Q: The target is an oxygenase MpaB family protein from Catalimonadaceae, possibly one domain of it: MSKLKFYDNAFLDAMRQQTDPLADQAIADLMQNKQLSQYREIIQALTTNSYELPKGLPDSVVHFFESTRKLPTWADETLIRQGQQFFEKNISDLLLMLALLSLPYDYASAKGVQVLYLSKRLRHNPAKRLAETGQYLLDVGEKNGFSPQGKAICSAQKVRLTHAAVRYHILRGEEWDETWGSPVNQEDMAGTNLSMSLLPIRGMRKIGITVSQEEANSYVHLWNVASFIMGVDERLLPDNSKEAFWLTRQIAKRQHSSSEAGRALTQSLLTVIPTNKNFDGQGLATRYMRFLLGDETADILALPSTSIPDQWLTAPLKGFSQLRQWMGSRAQQYYDTRQRLMRQIKQTQAQPFAVPSSLKT

The starting design is an 86-residue minibinder: DDDDLDDFISFLDELGMDNFGVSSSDFDDFDIDDDDDWEKLFRKMKKNASDEDLEKLQDYLWDAAMNGYGDDSDRAFDILIEVLRE

Here is the predicted structure of the unmutated complex.
């Protein structure tokens, strides 16, 4: 068992100083031209995996896209298909786990969360940010997402380039603390991958939904393929759920602690869940956040203690059904849930992969 | 919690507590919330158990944490792994 020993503090400390030279060089060369229009042209051209780039781009930009377009050699088409079938079957629950588990868990990373906190868009428009993250999940999880007509590859490349743009901007400002490591470093990217893959599976099991080991392994594999294209170091992409869990625990032990940024982003996220006389979705969501995260992580985020016994919270289908209806019923067809998400993106005027206003020259 | 500890003890009984170098008396004053109790227990097991039985222990705690409902399973797994890394 080499990977358990491999995830030691010295290795992960080094990973906090490693980012993405290929994407960083591409962004640096685009920014030398100081032309937002070239960035916008690239984003607009990336409509499917079979995209054609605009003419006149710097060689480093062309090299970035050509170098990152292929799946890794270890990608298994059967596991990818099975992972996407799992996504289709469980889209409502997976989107709910994104909001109640994956995102708050990431916000508990005191150093990494500073990237998100410094983005004023994320602090002021949580519905838009949730919709943008949901669009990425959809692009990865859609059937045939890695085919030429799919979007999984080009969307991962867009995110990778966006991360590099964020790094470029932050490092030219004065608000980044170098003791945090590099912005959007390899350890933090690995943590985000695991929060999208392993944590939803754990959350679904915690509320009593059966997820087989085959389904879990296929979903972890799917996200590893997407994260490889996003530039995550292969040594941080565990081959199985046990190693994935170990890495998840190592990162949490190292990075989870209280921060103003983590608490603020968590409260901001809660505001997107509806409340009215007949449905206090925010109160219910807060209770399920604590249950799914566990008390230690929930305390880091300053979530209120719940008076509801854990046994009541673990009878999930009745108590959870109102939150599930907000995200779409498990009984709904994949198409209906997808269309609901696409309408939310349009209604919030979300611009997936757009450069935030605070990052524009 | 008490049900999770009883399940763990039953797991050890099935594999043979002697194989881990422990007995039922090791649990008489065991506090599931005390990290020092977990560490002491796992160090005793590491000293006495085969690599195969330690793998089974690791797999049990991993499975409990992946299907568990509380922080106790995560802490026990974390402590075991720290002991095994020494």

Where do they meet?

A: The binder's third and fourth helices cover target Phe245 and Trp246, while acidic binder side chains pair with the surrounding Arg202, Lys242, Arg249 and Lys253. All structures and binding effects here are predictions, and experiments might show something different.

Q: Taking the start as the reference, meaning the best design so far, what does I81N do?

A: Computed binding goes up, and this mutant becomes the reference. In helix 4, Asn81 rests against target Leu4 and Trp246 as isoleucine did. The benefit may arise nearby, where binder Phe77 now reaches target Leu4 and binder Arg85 reaches target Phe6.

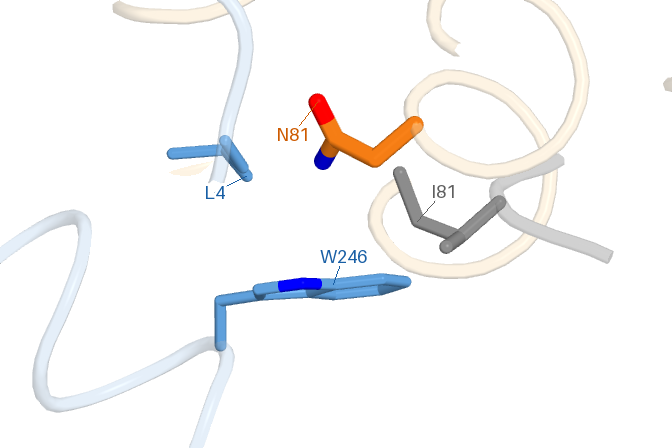
I81N beside target Leu4 and Trp246, with the old side chain gray, the new one orange and target residues blue. Here and below, any dashes link polar atoms that lie close in one sampled model; the description keeps to bonds found in a majority of the models.

Q: What about Q58H+A65D+D71N+E82P?

A: It is a poorer predicted binder. His58 keeps a hydrogen bond to target Lys242 but loses the one to Ser2's backbone. Asp65 trades a backbone hydrogen bond with target Arg202 for a salt bridge, and Asn71 removes a repulsion with target Glu296. Pro82 touches target Trp246 but may distort helix 4. No single mutation can be blamed.

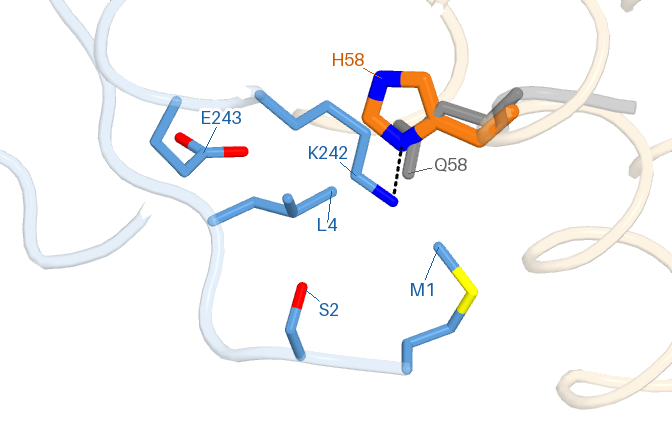
Q58H with target Met1, Ser2, Leu4, Lys242 and Glu243.

Q: How does W62Y+N67D fare?

A: The modelled interface improves greatly, and both helix 3 mutations are kept. Tyr62 gives up tryptophan's contact with target Gln213, still lies against Ser241, Lys242 and Phe245, and adds a hydrogen bond to Ser241. Asp67 forms a salt bridge with target Arg205, which asparagine only grazed, and binder Asp63 and Met66 now engage that arginine too. Either mutation, or both, could be responsible.

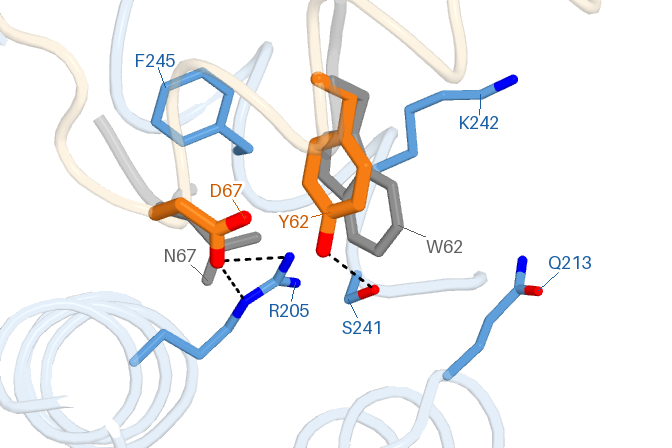
W62Y+N67D with target Arg205, Gln213, Ser241, Lys242 and Phe245.

Q: And D29G+D59N+D72H?

A: This is a better predicted binder and the new reference. Asn59 replaces a salt bridge to target Lys242 with a hydrogen bond, while binder positions 29, in a loop, and 72, in helix 4, make no lasting contact before or after. The contacts don't explain the gain, though shedding negative charge might ease repulsion within this very acidic binder.

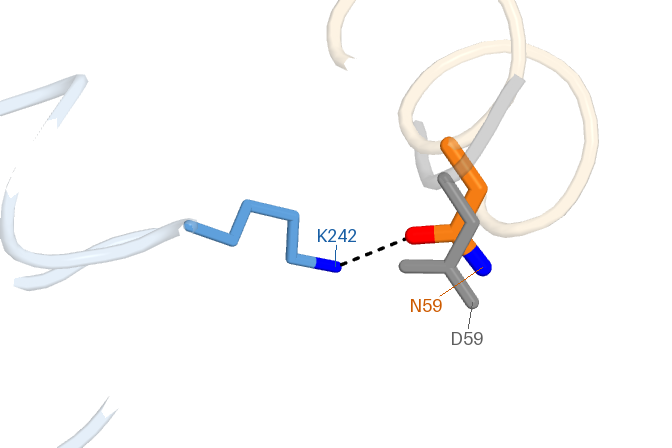
D59N beside target Lys242.

Q: What happens with V22I+Q58F+D63I+Y69F?

A: Computed binding drops sharply, and the mutant cannot be placed reliably on the target. In the reference, Gln58 hydrogen-bonds to target Ser2 and Lys242, and Asp63 pairs with target Arg205. Hydrophobic side chains cannot make those bonds, which seems a likelier cause than the changes at binder loop positions 22 and 69, neither previously engaged.

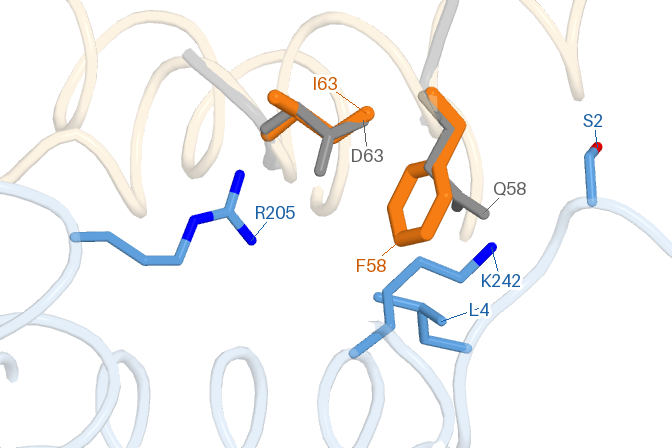
Q58F+D63I, laid onto the reference pose, with target Ser2, Leu4, Arg205 and Lys242.

Q: What does L54H+Y62D+D74Y give?

A: A much poorer predicted binder, with no dependable bound arrangement. Binder Leu54 only brushed target Ser2, but the other mutations remove the ring lying on target Phe245 and the acid bridging target Arg202 and Arg249. Those losses plausibly matter most.

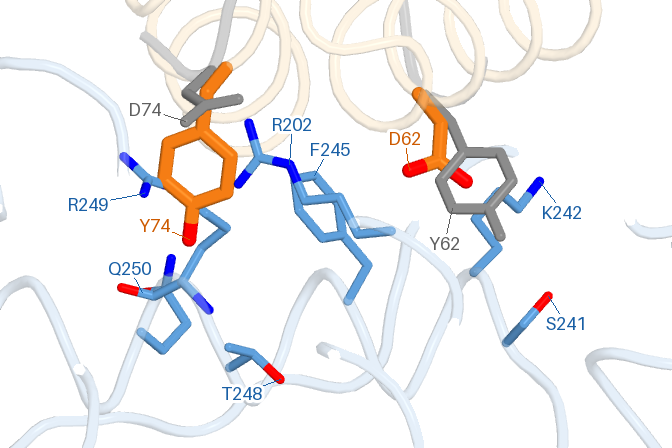
Y62D+D74Y, laid onto the reference pose, with target residues including Arg202, Ser241, Lys242, Phe245 and Arg249.

Q: How about D67A+D74E?

A: The modelled interface deteriorates. Glu74 preserves the salt bridges to target Arg202 and Arg249, but Ala67 cannot pair with target Arg205, and binder Asp63 loses its bridge there too. That suggests the cost lies around Arg205, although the longer glutamate may contribute.

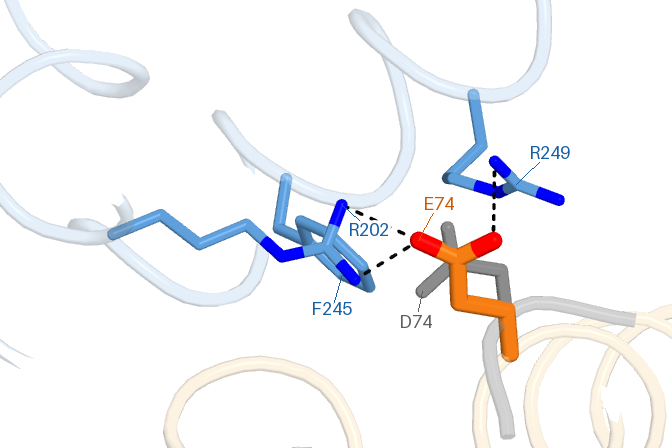
D74E with target Arg202, Phe245 and Arg249.

Q: And E39K+S73A+L80F+R85Q?

A: Computed binding rises, so all four mutations enter the reference. Near the end of helix 4, Gln85 keeps arginine's contact with target Phe6 and adds hydrogen bonds to the backbone of Leu4 and Lys5, while binder Gln58 loses its bond to target Ser2. Binder positions 39, 73 and 80 have no persistent target contact either way, but could help through the fold, so Gln85 cannot take sole credit.

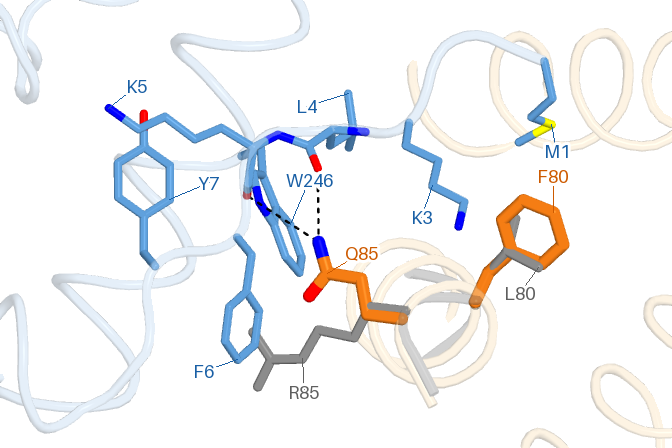
R85Q+L80F with target residues including Met1, Leu4, Lys5, Phe6 and Trp246.

Q: What is the effect of Y62A+D74N?

A: Computed binding falls steeply, and no trustworthy placement emerges. Alanine lacks the ring and hydroxyl that met target Phe245 and Ser241. Asparagine is about aspartate's size but has no charge to offer target Arg202 and Arg249. The two effects can't be separated.

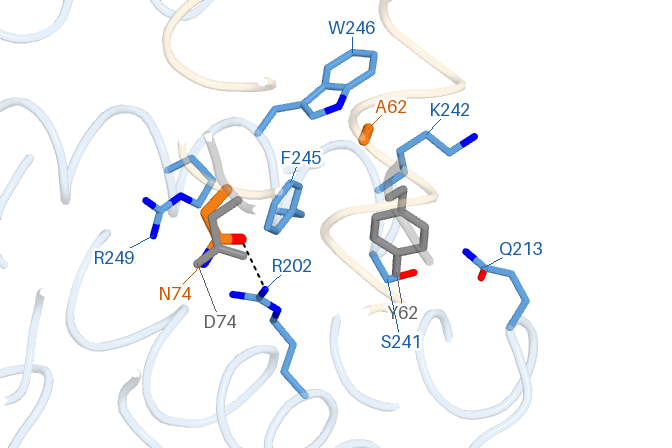
Y62A+D74N with target residues including Arg202, Ser241, Lys242, Phe245 and Arg249.

Q: What about D51E+D74W+E82W+Q85W?

A: The modelled interface deteriorates badly. Trp74 lies on target Phe245 and Arg249 but forfeits aspartate's salt bridges. Trp82 exchanges a bridge to target Lys253 for contacts with Phe6, Trp246 and Gln250. Trp85 loses the bond to target Lys5, and Glu51 lets go of target Met1. Added bulk apparently does not make up for lost charge pairing.

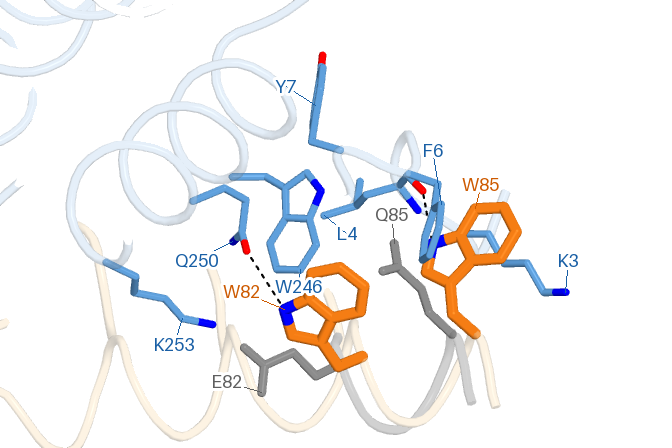
Q85W+E82W with target residues including Lys3, Leu4, Phe6, Trp246, Gln250 and Lys253.

Q: What does A65W do by itself?

A: It makes a far poorer predicted binder, whose position on the target is uncertain. Binder Ala65 sits against target Phe245, with a backbone hydrogen bond to Arg202. Helix 3 probably passes too close here to leave room for tryptophan.

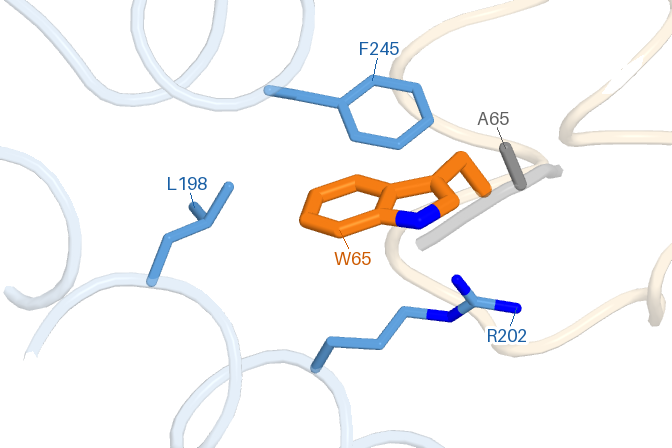
A65W with target Leu198, Arg202 and Phe245.

Q: And Y62L+R75Y+E82P?

A: Computed binding goes down a long way, leaving no credible bound structure. Leu62 cannot reproduce tyrosine's hydrogen bond to target Ser241 or its flat aromatic face. Pro82 removes the acid that pairs with target Lys253 in the reference and may disturb the helix. Binder Arg75 had no stable contact to lose.

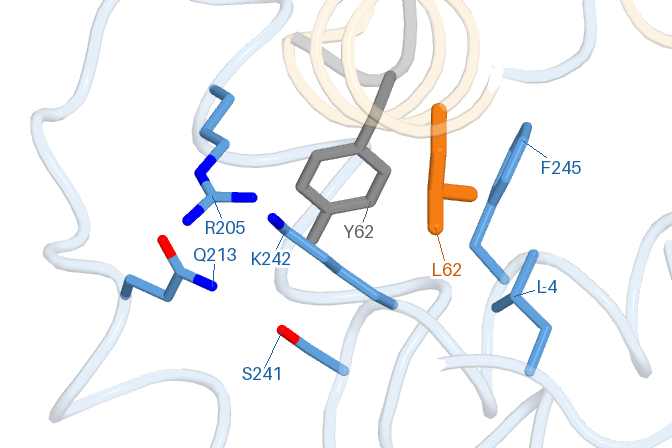
Y62L with target residues including Ser241, Lys242 and Phe245.

Q: How does F77I compare?

A: The modelled interface deteriorates severely. Binder Phe77 spans target Leu4, Phe245 and Trp246, whereas isoleucine reaches only Phe245. Helix 3 also loses contacts, including Asp63's bridge to target Arg205. Since this mutation stands alone, hydrophobicity is evidently not enough, and the ring's reach and shape probably matter.

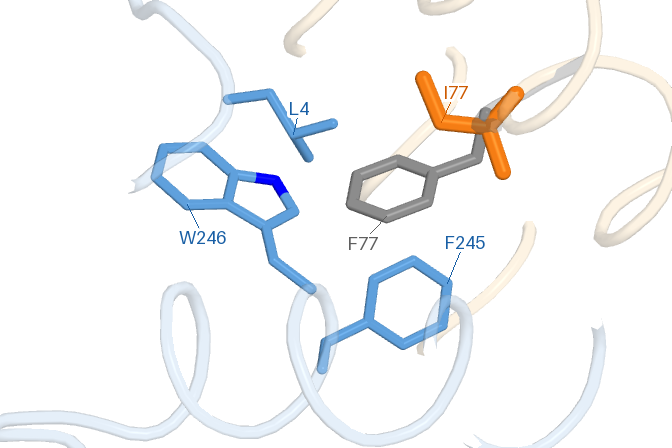
F77I with target Leu4, Phe245 and Trp246.

Q: What comes of D51N+R75E+F77Y+E82Q?

A: This mutant is a poorer predicted binder. Tyr77 holds target Phe245 and Trp246 and hydrogen-bonds to Lys242's backbone, but loses Leu4. Asn51 scarcely reaches target Met1, and Gln82 swaps the bridge to target Lys253 for contact with Trp246. New salt bridges from Glu75 to target Arg249 and Lys253 seem not to compensate.

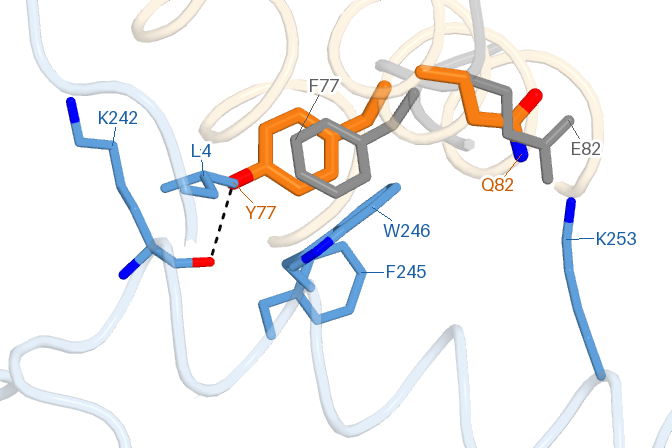
F77Y+E82Q with target Leu4, Lys242, Phe245, Trp246 and Lys253.

Q: What about R75I+Q85E?

A: Computed binding goes down. Ile75 merely skims target Arg249. Glu85 stays against target Phe6 but loses the hydrogen bonds to the Leu4 and Lys5 backbone, plausibly because a carboxylate cannot donate them as glutamine's amide can.

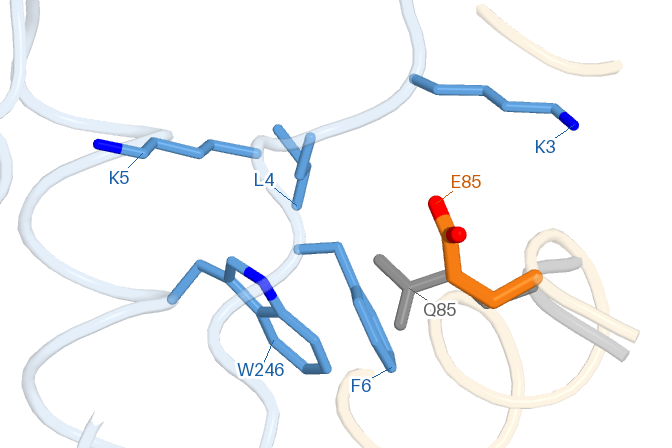
Q85E with target Lys3, Leu4, Lys5, Phe6 and Trp246.

Q: And N59G+D63E+D67Q?

A: The result is a much poorer predicted binder. Gly59 loses the hydrogen bond to target Lys242 and may loosen helix 3. Glu63 and Gln67 hardly meet target Arg205, and binder Met66 loses it too. Glu63 is still acidic, so charge at that position alone seems insufficient to hold the arginine.

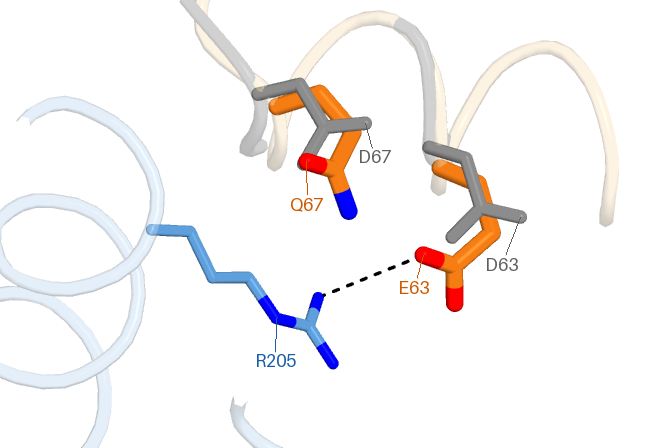
D63E+D67Q beside target Arg205.

Q: Which design comes out best overall?

A: The one carrying D29G+E39K+D59N+W62Y+N67D+D72H+S73A+L80F+I81N+R85Q, a far better predicted binder than the start, with a confidently modelled interface: DDDDLDDFISFLDELGMDNFGVSSSDFDGFDIDDDDDWKKLFRKMKKNASDEDLEKLQNYLYDAAMDGYGDHADRAFDIFNEVLQE

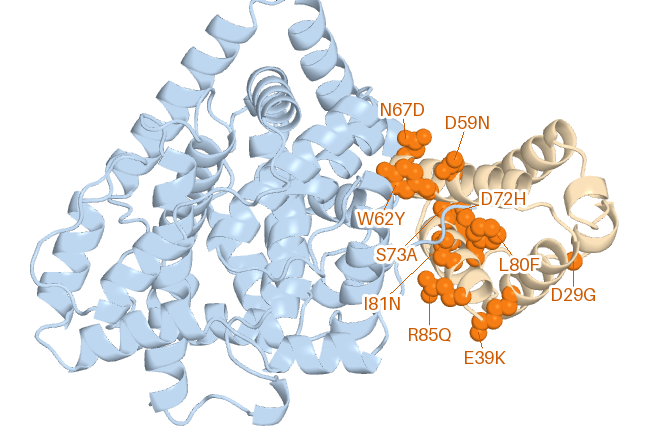
The whole final complex, with the target pale blue, the binder pale orange and side chains that differ from the start as orange spheres.

Q: So what does this target want from a binder?

A: The predictions favor a snug, largely aromatic center on target Phe245 and Trp246, formed by binder Tyr62, Ala65, Met66 and Phe77. Single mutations give the clearest evidence, supporting phenylalanine over isoleucine at 77, alanine over tryptophan at 65, and asparagine over isoleucine at neighboring 81.

Around that center, they favor binder acids facing the target's basic residues: Asp63 and Asp67 for Arg205, Asp74 for Arg202 and Arg249, Asp78 for Arg249, and Glu82 for Lys253. Neutral amides suit the binder's hydrogen-bonding positions, with Gln58 and Asn59 at target Lys242 and Gln85 at the backbone of target Leu4 and Lys5.

The predictions argue against bulk at binder position 65 and losing the ring at 77. Less certainly, because those mutations come in combinations, they also disfavor a nonaromatic residue at 62, replacing the aspartates at 63, 67 or 74, proline at 82 and an acid at 85.